Student: The target is a type VII secretion system-associated protein from Saccharopolyspora.

Target sequence: MNPMDPPGPSAEAGRWHLVTDPAWQAADEQDQPPVTAVVGGWYLDDDGVVGRFQPNPDYEPSSPGLPTDPVDAAMQRVADGGSGDDEVLERLRQVRLGIAISDEGKTIVAPAPDDVPAVLVTTAAAHRERVRVDRWLELTIGELAAGTTKAGVDVLLNPGAAVSMRIQADALKRFVVEKAPESNE

Starting nanobody: QVQLVESGGGLVQAGGSLKVSCAASGRTSSIASMAWFRQAPGKEREFVSGIRKGFLMVYADSVKGRFTISRDNTKNTVSLQMDSLKPEDTAVYYCAAITREGRAMIEPEDYDYWGQGTQVTVSS

Folding the sequences together gives this model.
């Protein structure tokens, strides 16, 4: 259903599970996508454990605005009325994040659109070109949350993209530290 | 009920800048999203930019990089800073608000409340 979902429990272990551009359709079941049509992928190891989504740096979207990764896709669903902010937070566990740093190795803080200071974070390398910085550090959501909790500073996801989002430091801390349980039924 | 009032329109030369603002009043706690649309003579109303509770920001491709939406969290005011203006940006700019959940930010028919509009004119 959602093309950015990790492979399901019956998926074949020990291999990559690719996410392809919606404009590419195999002519037969043996066709492999060209590299430019691959959005990225999931690796399912021999024990059935799925890693984080890995975006393809060579991806060429067939139309503007197609998602680059599960977080970008979730933000677009929120904008379309198809999901809530909690999905965005859940999807942050599925990616490695890039944070903008200065030439001296210091985290860059800049005003978000509502003039609140925020660190600049990208969900895939494709979003970095819109941010005028030369250096990026890759980190997990847990590492990001630890830093933002200490500094008391918010996160701006994908600055300058068609869809971007500011996440409050307190919201990120609560989500990551508490390891929010599955939906309570 | 919600009322929306735009301000800040005017005449500016190409390459210039202008800021339009929208103040919301009434039952503002029910507002889920606010957005700017624009309508040039003889054309359909089109989405420009929007901001949702939780601070999701969306821009139309035609204005991305030139326009910046912002929100004053204390005054229920949403503003649109328009830089590098072109004659094709000339339009009446409308503020709009969604109060229902599950609505698309880019679709004008999904918006419950509309302002009266403010004219922006960019001379060549």
């Amino acid at each position: 259903m959602n093309p950015m979902d990790p492979p399901g429990p019956s998926a074949e272990a020990g291999r990559w599970h690719l996410v392809t551009d919606p404009a590419w359709q195999a002519a037969d079941e043996q066709d492999q996508p060209p590299v430019t049509a691959v959005v990225g992928g999931w690796y399912l190891d021999d024990d059935g454990v799925v890693g984080r989504f890995q975006p393809n740096p060579d991806y060429e979207p067939s139309s503007p605005g197609l998602p680059t990764d599960p977080v970008d896709a979730a933000m677009q669903r929120v904008a379309d009325g198809g999901s809530g902010d909690d999905e965005v937070l859940e999807r942050l566990r599925q990616v490695r994040l890039g944070i903008a740093i200065s030439d001296e190795g210091k985290t860059i803080v800049a005003p978000a659109p509502d003039d609140v200071p925020a660190v600049l974070v990208t969900t895939a390398a494709a979003h970095r070109e819109r941010v005028r910085v030369d250096r990026w550090l890759e980190l997990t959501i847990g590492e990001l949350a630890a830093g933002t909790t200490k500094a008391g500073v918010d996160v701006l996801l994908n600055p300058g993209a068609a869809v971007s989002m500011r996440i409050q430091a307190d919201a990120l801390k609560r989500f990551v530290v508490e390891k929010a349980p599955e939906s309570n039924e | 009920q919600v009322q929306l009032v735009e301000s800040g329109g005017g005449l500016v030369q190409a390459g210039g800048s202008l800021k339009v603002s929208c103040a919301a009043s009434g039952r503002t706690s029910s507002i889920a999203s606010m957005a700017w649309f624009r309508q040039a003579p003889g054309k359909e109303r089109e989405f420009v930019s929007g901001i949702r509770k939780g601070f999701l920001m969306v821009y139309a491709d035609s204005v991305k990089g030139r326009f910046t939406i912002s929100r004053d969290n204390t005054k229920n005011t949403v503003s649109l800073q328009m830089d590098s203006l072109k004659p094709e940006d000339t339009a009446v700019y409308y503020c709009a608000a969604i109060t229902r959940e599950g609505r698309a930010m880019i679709e004008p028919e999904d918006y419950d409340y509309w302002g009266q509009g403010t004219q922006v004119t960019v001379s060549s």

Tutor: Every structure and every effect on binding here comes from a prediction, not from a laboratory measurement.

Student: Numbering each chain sequentially, what happens when the nanobody's Met57 goes to Ala?

Tutor: The substitution is predicted to be neutral, so we keep the starting design. This CDR2 residue loses its packing against the target's Pro113, Ser164 and Met165, but retains its backbone hydrogen bond with Ser164, which suggests the long side chain is dispensable. Meanwhile, the nanobody's Arg52 trades a hydrogen bond to the backbone of target Val78 for a salt bridge with Asp85.

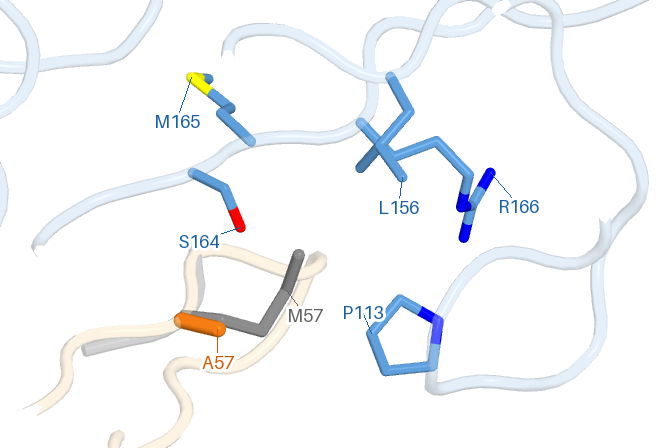
Met57 to Ala near target Pro113, Ser164 and Met165, with the old side chain gray, the new one orange and target residues blue. Throughout, dashed lines are the polar contacts of just the one model drawn; the text counts only contacts that most of the models share.

Student: What about Arg103 to Leu, in CDR3?

Tutor: That is strongly disfavored by the calculation. Arginine only grazes the target's Ala79, Asp80 and Gly81, yet with leucine the model finds no reliable binding arrangement. Such light contacts hardly explain it, though a positive charge near the acidic Asp80 may matter.

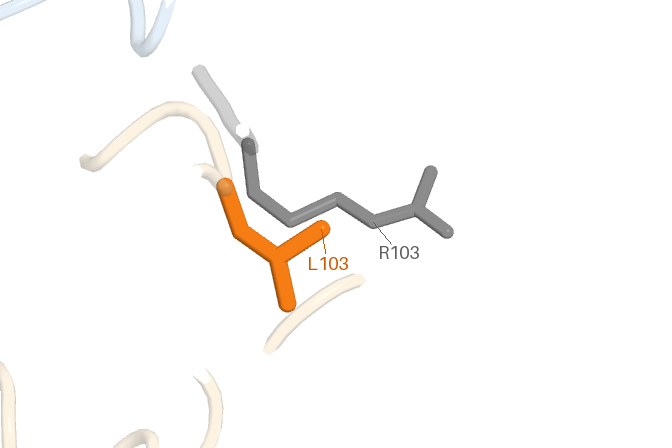
Arg103 to Leu, with no target residue close enough to be drawn.

Student: And Leu56 to Ile, in CDR2?

Tutor: Predicted affinity is far lower. Leucine nestles against a hydrophobic patch formed by the target's Val78, Ala79, Val163 and Met165, and the isoleucine design cannot be placed with confidence. Isoleucine is the same size but branches closer to the backbone, so the patch probably selects for shape as well as greasiness.

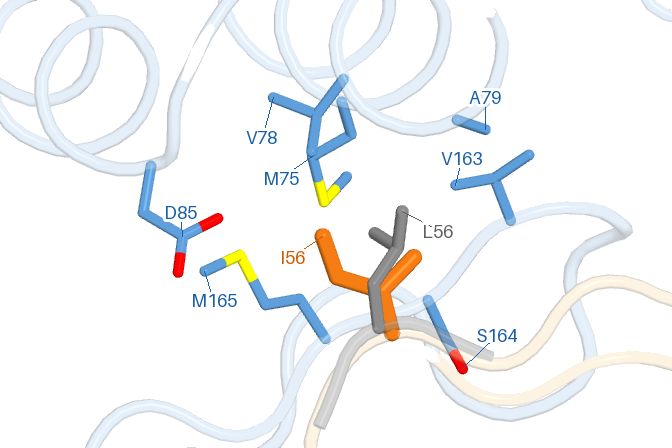
Leu56 to Ile, laid onto the earlier design's pose, with target Val78, Ala79, Val163 and Met165.

Student: How does Ala104 to Ser fare, in CDR3?

Tutor: It is expected to help, and this becomes the best design so far. Both residues rest against the target's Asp80, where a small polar group is plausibly welcome, although no new hydrogen bond appears. The nanobody's Arg52 again switches from the Val78 backbone to a salt bridge with Asp85. That switch also accompanied the neutral Met57 to Ala, so it may not explain the gain.

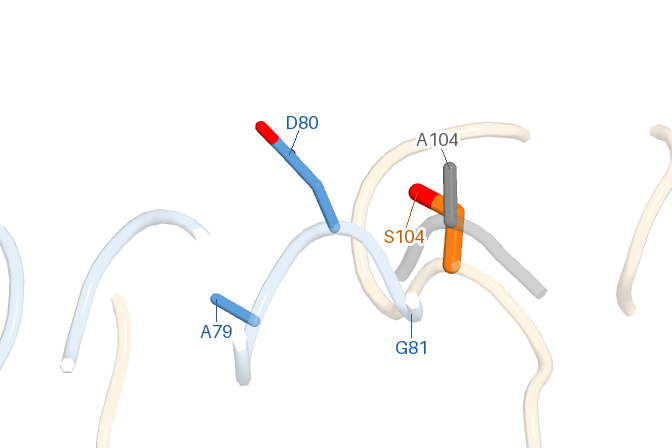
Ala104 to Ser beside target Ala79, Asp80 and Gly81.

Student: With Ser104 in place, what does Arg52 to Ile do?

Tutor: It scores far below the best design so far. Arginine reaches from CDR2 to pair with the target's Asp85, whereas isoleucine is short and uncharged, and the predicted complex becomes uncertain. Losing that charge pair is a likely cause.

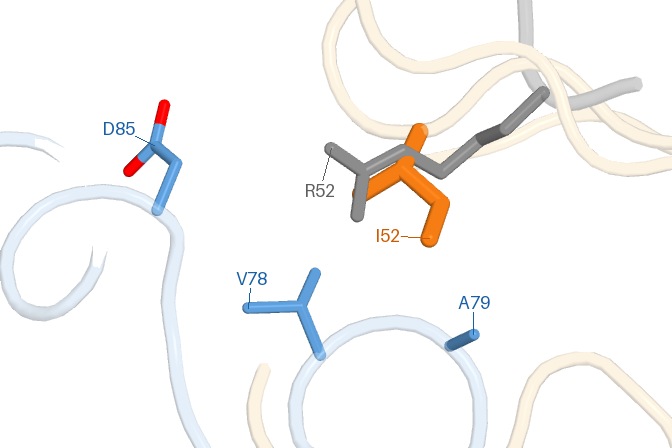
Arg52 to Ile near target Val78, Ala79 and Asp85.

Student: What of Ala32 to Tyr, in CDR1?

Tutor: The calculation favors it, so Tyr32 joins Ser104 in the best design so far. Neither alanine nor tyrosine touches the target consistently, which leaves the gain unexplained by contacts. The larger ring might support the nanobody's own loops, but that is a guess.

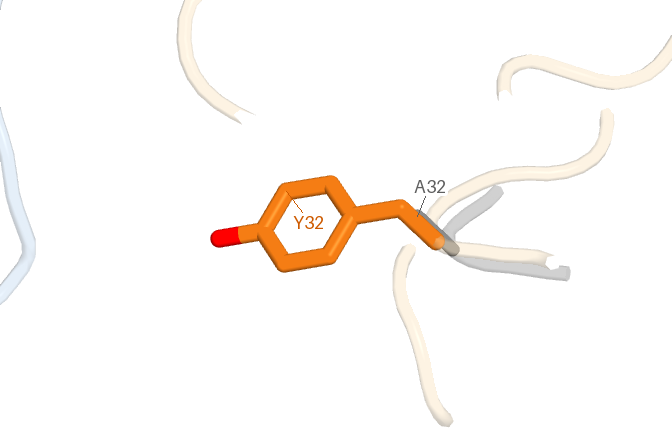
Ala32 to Tyr, with no target residue near enough to appear.

Student: Suppose Tyr59 goes to His.

Tutor: Predicted affinity is about the same, and tyrosine stays. Either residue at this CDR2 position forms a backbone hydrogen bond with the backbone of the target's Ala162. That bond needs no particular side chain, which probably explains why one ring can stand in for another.

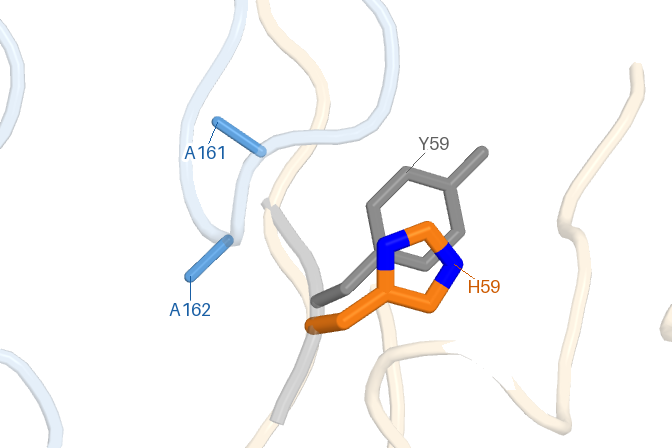
Tyr59 to His beside target Ala161 and Ala162.

Student: And Gly102 to Ser, in CDR3?

Tutor: That is expected to hurt. Both residues just brush the target's Gly81, so the contacts offer no explanation. Glycine can adopt backbone angles that are awkward for other residues, and the loop may rely on that freedom.

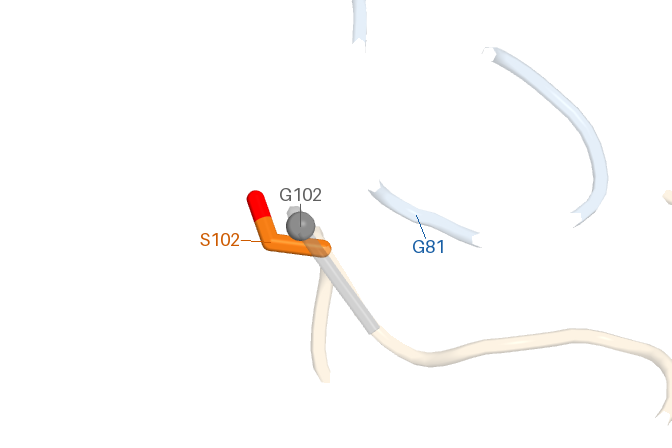
Gly102 to Ser near target Gly81.

Student: What happens with Ser104 to Arg?

Tutor: It is predicted to be highly deleterious. Serine sits against the target's Asp80, so a positive charge might seem attractive, but the model no longer settles on a binding mode. The likely trouble is that arginine is too large for the space.

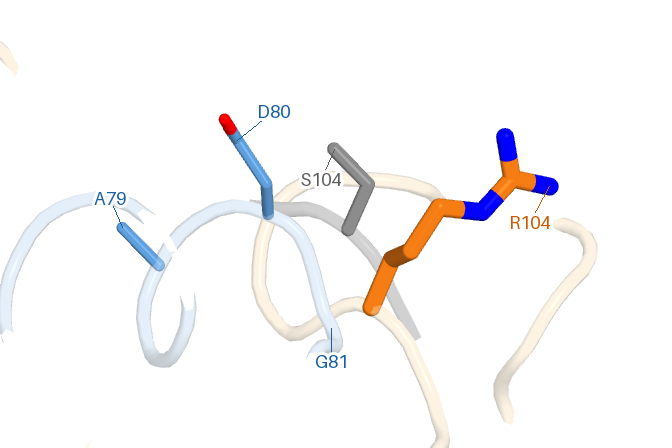
Ser104 to Arg alongside target Ala79, Asp80 and Gly81.

Student: What about Ser104 to Gly?

Tutor: This scores below the best design so far. Packing against the target's Asp80 gives way to glancing contact with Ala79, Asp80 and Gly81, and the nanobody's neighboring Met105 stops packing against Ala79. A small side chain seems to help seat this part of CDR3.

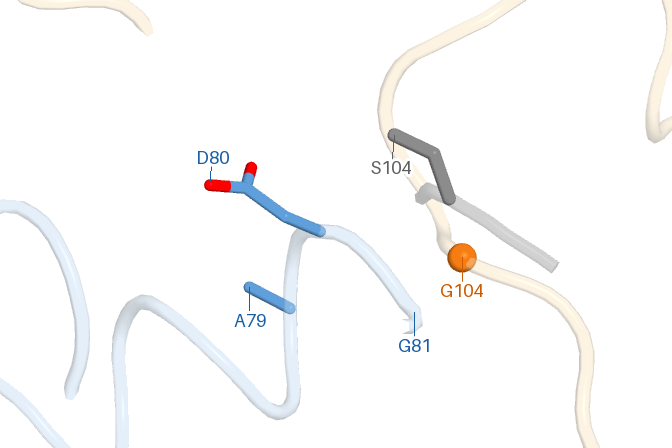
Ser104 to Gly, shown with target Ala79, Asp80 and Gly81.

Student: And Ser104 to Ile?

Tutor: The calculation disfavors it heavily. Isoleucine still lies against the target's Asp80, but the nanobody's Met105 loses both its backbone hydrogen bond and its packing with Ala79. The branched side chain appears to prop the loop away, keeping its own contact at its neighbor's expense.

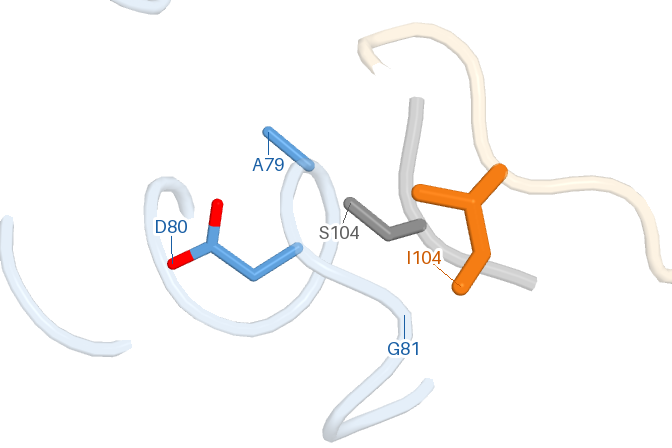
Ser104 to Ile next to target Ala79, Asp80 and Gly81.

Student: How does Leu56 to Trp compare?

Tutor: It is expected to hurt badly. Leucine's fit against the target's Val78, Ala79, Val163 and Met165 is replaced by a complex the model cannot define with confidence. Tryptophan is probably too bulky. Taken with isoleucine, this suggests a site closely matched to leucine's outline.

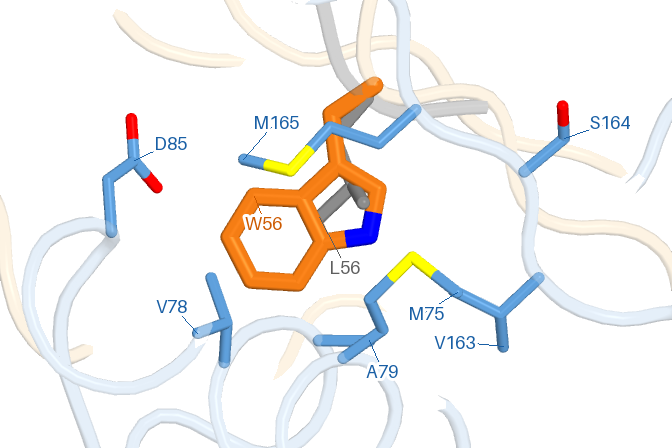
Leu56 to Trp, overlaid on the earlier design's pose, with target Val78, Ala79, Val163 and Met165.

Student: What does Arg103 to Lys do?

Tutor: It scores level with the best design so far, and arginine is retained. Lysine makes the same faint contacts with the target's Ala79, Asp80 and Gly81. Since lysine is tolerated and leucine is not, the position seems to want a long, positively charged side chain, even without a salt bridge to the target.

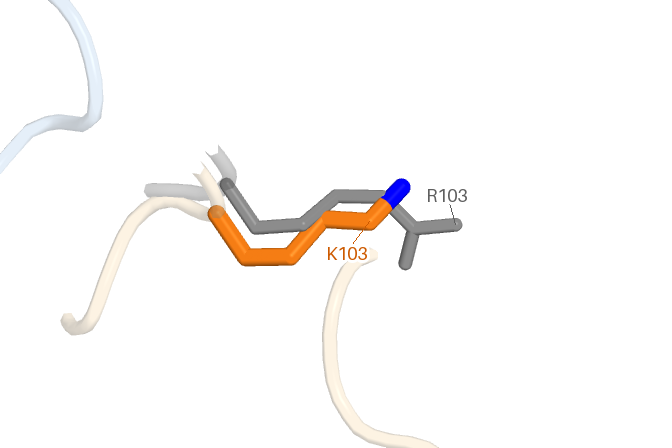
Arg103 to Lys, with no target residue within drawing range.

Student: And if Ser104 goes to Leu?

Tutor: Predicted affinity drops sharply. Serine fits against the target's Asp80, while leucine yields no dependable placement of the nanobody. Arginine, isoleucine and leucine differ in charge and branching but all exceed serine in size, so crowding is the simplest reading.

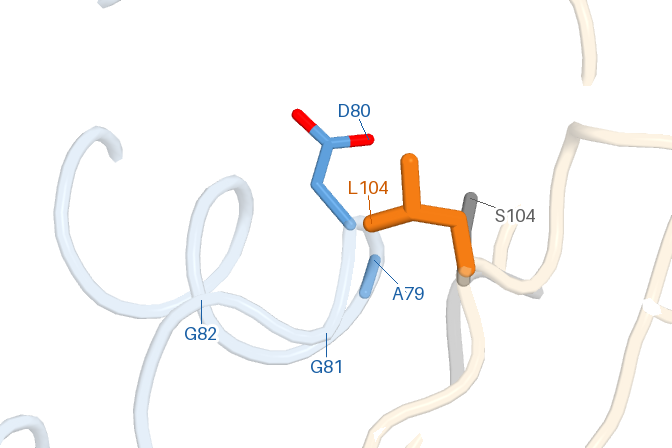
Ser104 to Leu, laid onto the earlier design's pose, with target Ala79, Asp80, Gly81 and Gly82.

Student: What about Met57 to Gly?

Tutor: That is predicted to be very deleterious. In the best design so far, methionine touches the target's Pro113 and Ser164 and hydrogen bonds to Ser164 backbone to backbone. With glycine, the docking becomes unreliable. Alanine was tolerated in the starting design, so lost packing is an unlikely explanation. More plausibly, glycine makes this stretch too flexible to hold its pairing with the target strand.

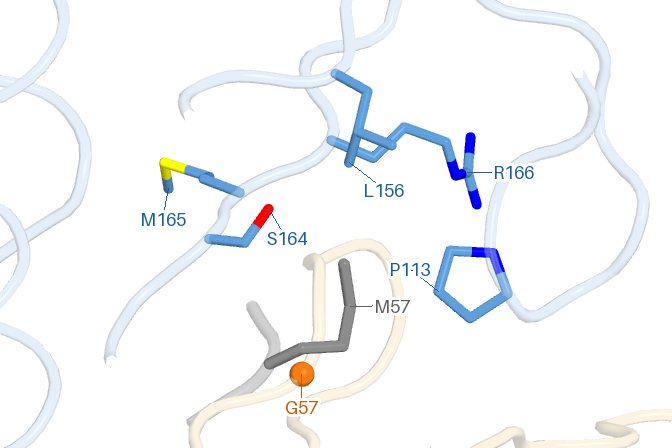
Met57 to Gly, overlaid on the earlier design's pose, with target Pro113, Ser164 and Met165.

Student: And Phe55 to Gly, in CDR2?

Tutor: It is strongly favored by the calculation, and we carry it forward. The ring's packing against the target's Arg166 and Gln168 disappears, while the backbone hydrogen bond with Arg166 survives. The nanobody's Arg52 now also packs against Val78 and Asp85, and its Leu56 reaches Met75.

Elsewhere, the nanobody's Met57 leaves target Pro113, its Asp61 leaves Pro64, and its Lys64 is no longer close to the like-charged Arg130. Removing the ring, or freeing the backbone at this spot, may let CDR2 settle more snugly, though these effects cannot be separated.

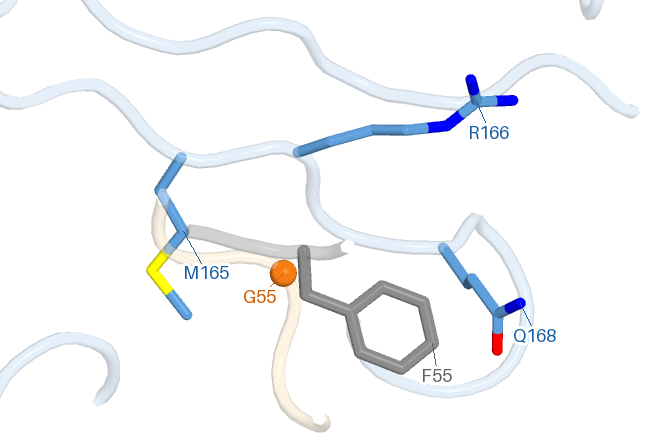
Phe55 to Gly near target Met165, Arg166 and Gln168.

Student: Which design is best overall?

Tutor: The one combining Ala32 to Tyr, Phe55 to Gly and Ala104 to Ser. It scores far above the starting nanobody, and its interface is predicted with confidence.

Final sequence: QVQLVESGGGLVQAGGSLKVSCAASGRTSSIYSMAWFRQAPGKEREFVSGIRKGGLMVYADSVKGRFTISRDNTKNTVSLQMDSLKPEDTAVYYCAAITREGRSMIEPEDYDYWGQGTQVTVSS

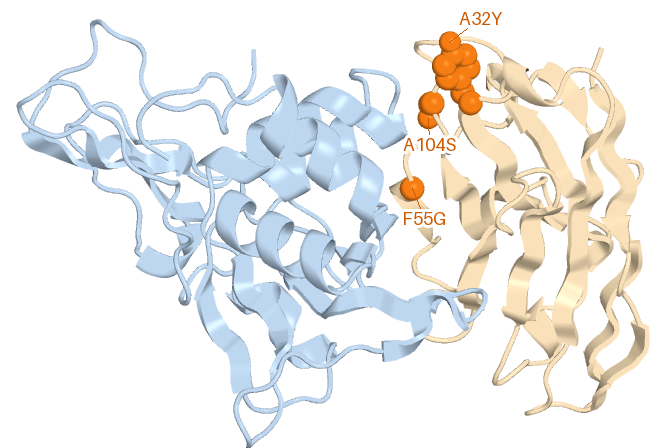
The whole final complex, with the target pale blue, the nanobody pale orange and the side chains that differ from the start as orange spheres.

Student: So what does this target want from a binder?

Tutor: The predictions favor a CDR2 that runs along the target's strand, with the backbones of binder residues 55, 57 and 59 hydrogen bonded to Arg166, Ser164 and Ala162. Glycine is preferred to phenylalanine at 55, methionine or alanine suits 57, and tyrosine or histidine suits 59. Side chains look more decisive at binder position 56, where leucine fits among the target's Met75, Val78, Ala79, Val163 and Met165, and at 52, where arginine pairs with Asp85.

In CDR3, the predictions favor glycine at 102, arginine or lysine at 103, and a small residue at 104, ideally serine, which lies against the target's Asp80 and leaves the binder's Met105 bonded to Ala79. Tyrosine at binder position 32 is favored without any steady contact. The substitutions to avoid, by these calculations, are isoleucine or tryptophan at 56, glycine at 57 or 104, serine at 102, bulky residues at 104, and hydrophobic replacements for the positive charges at 52 and 103.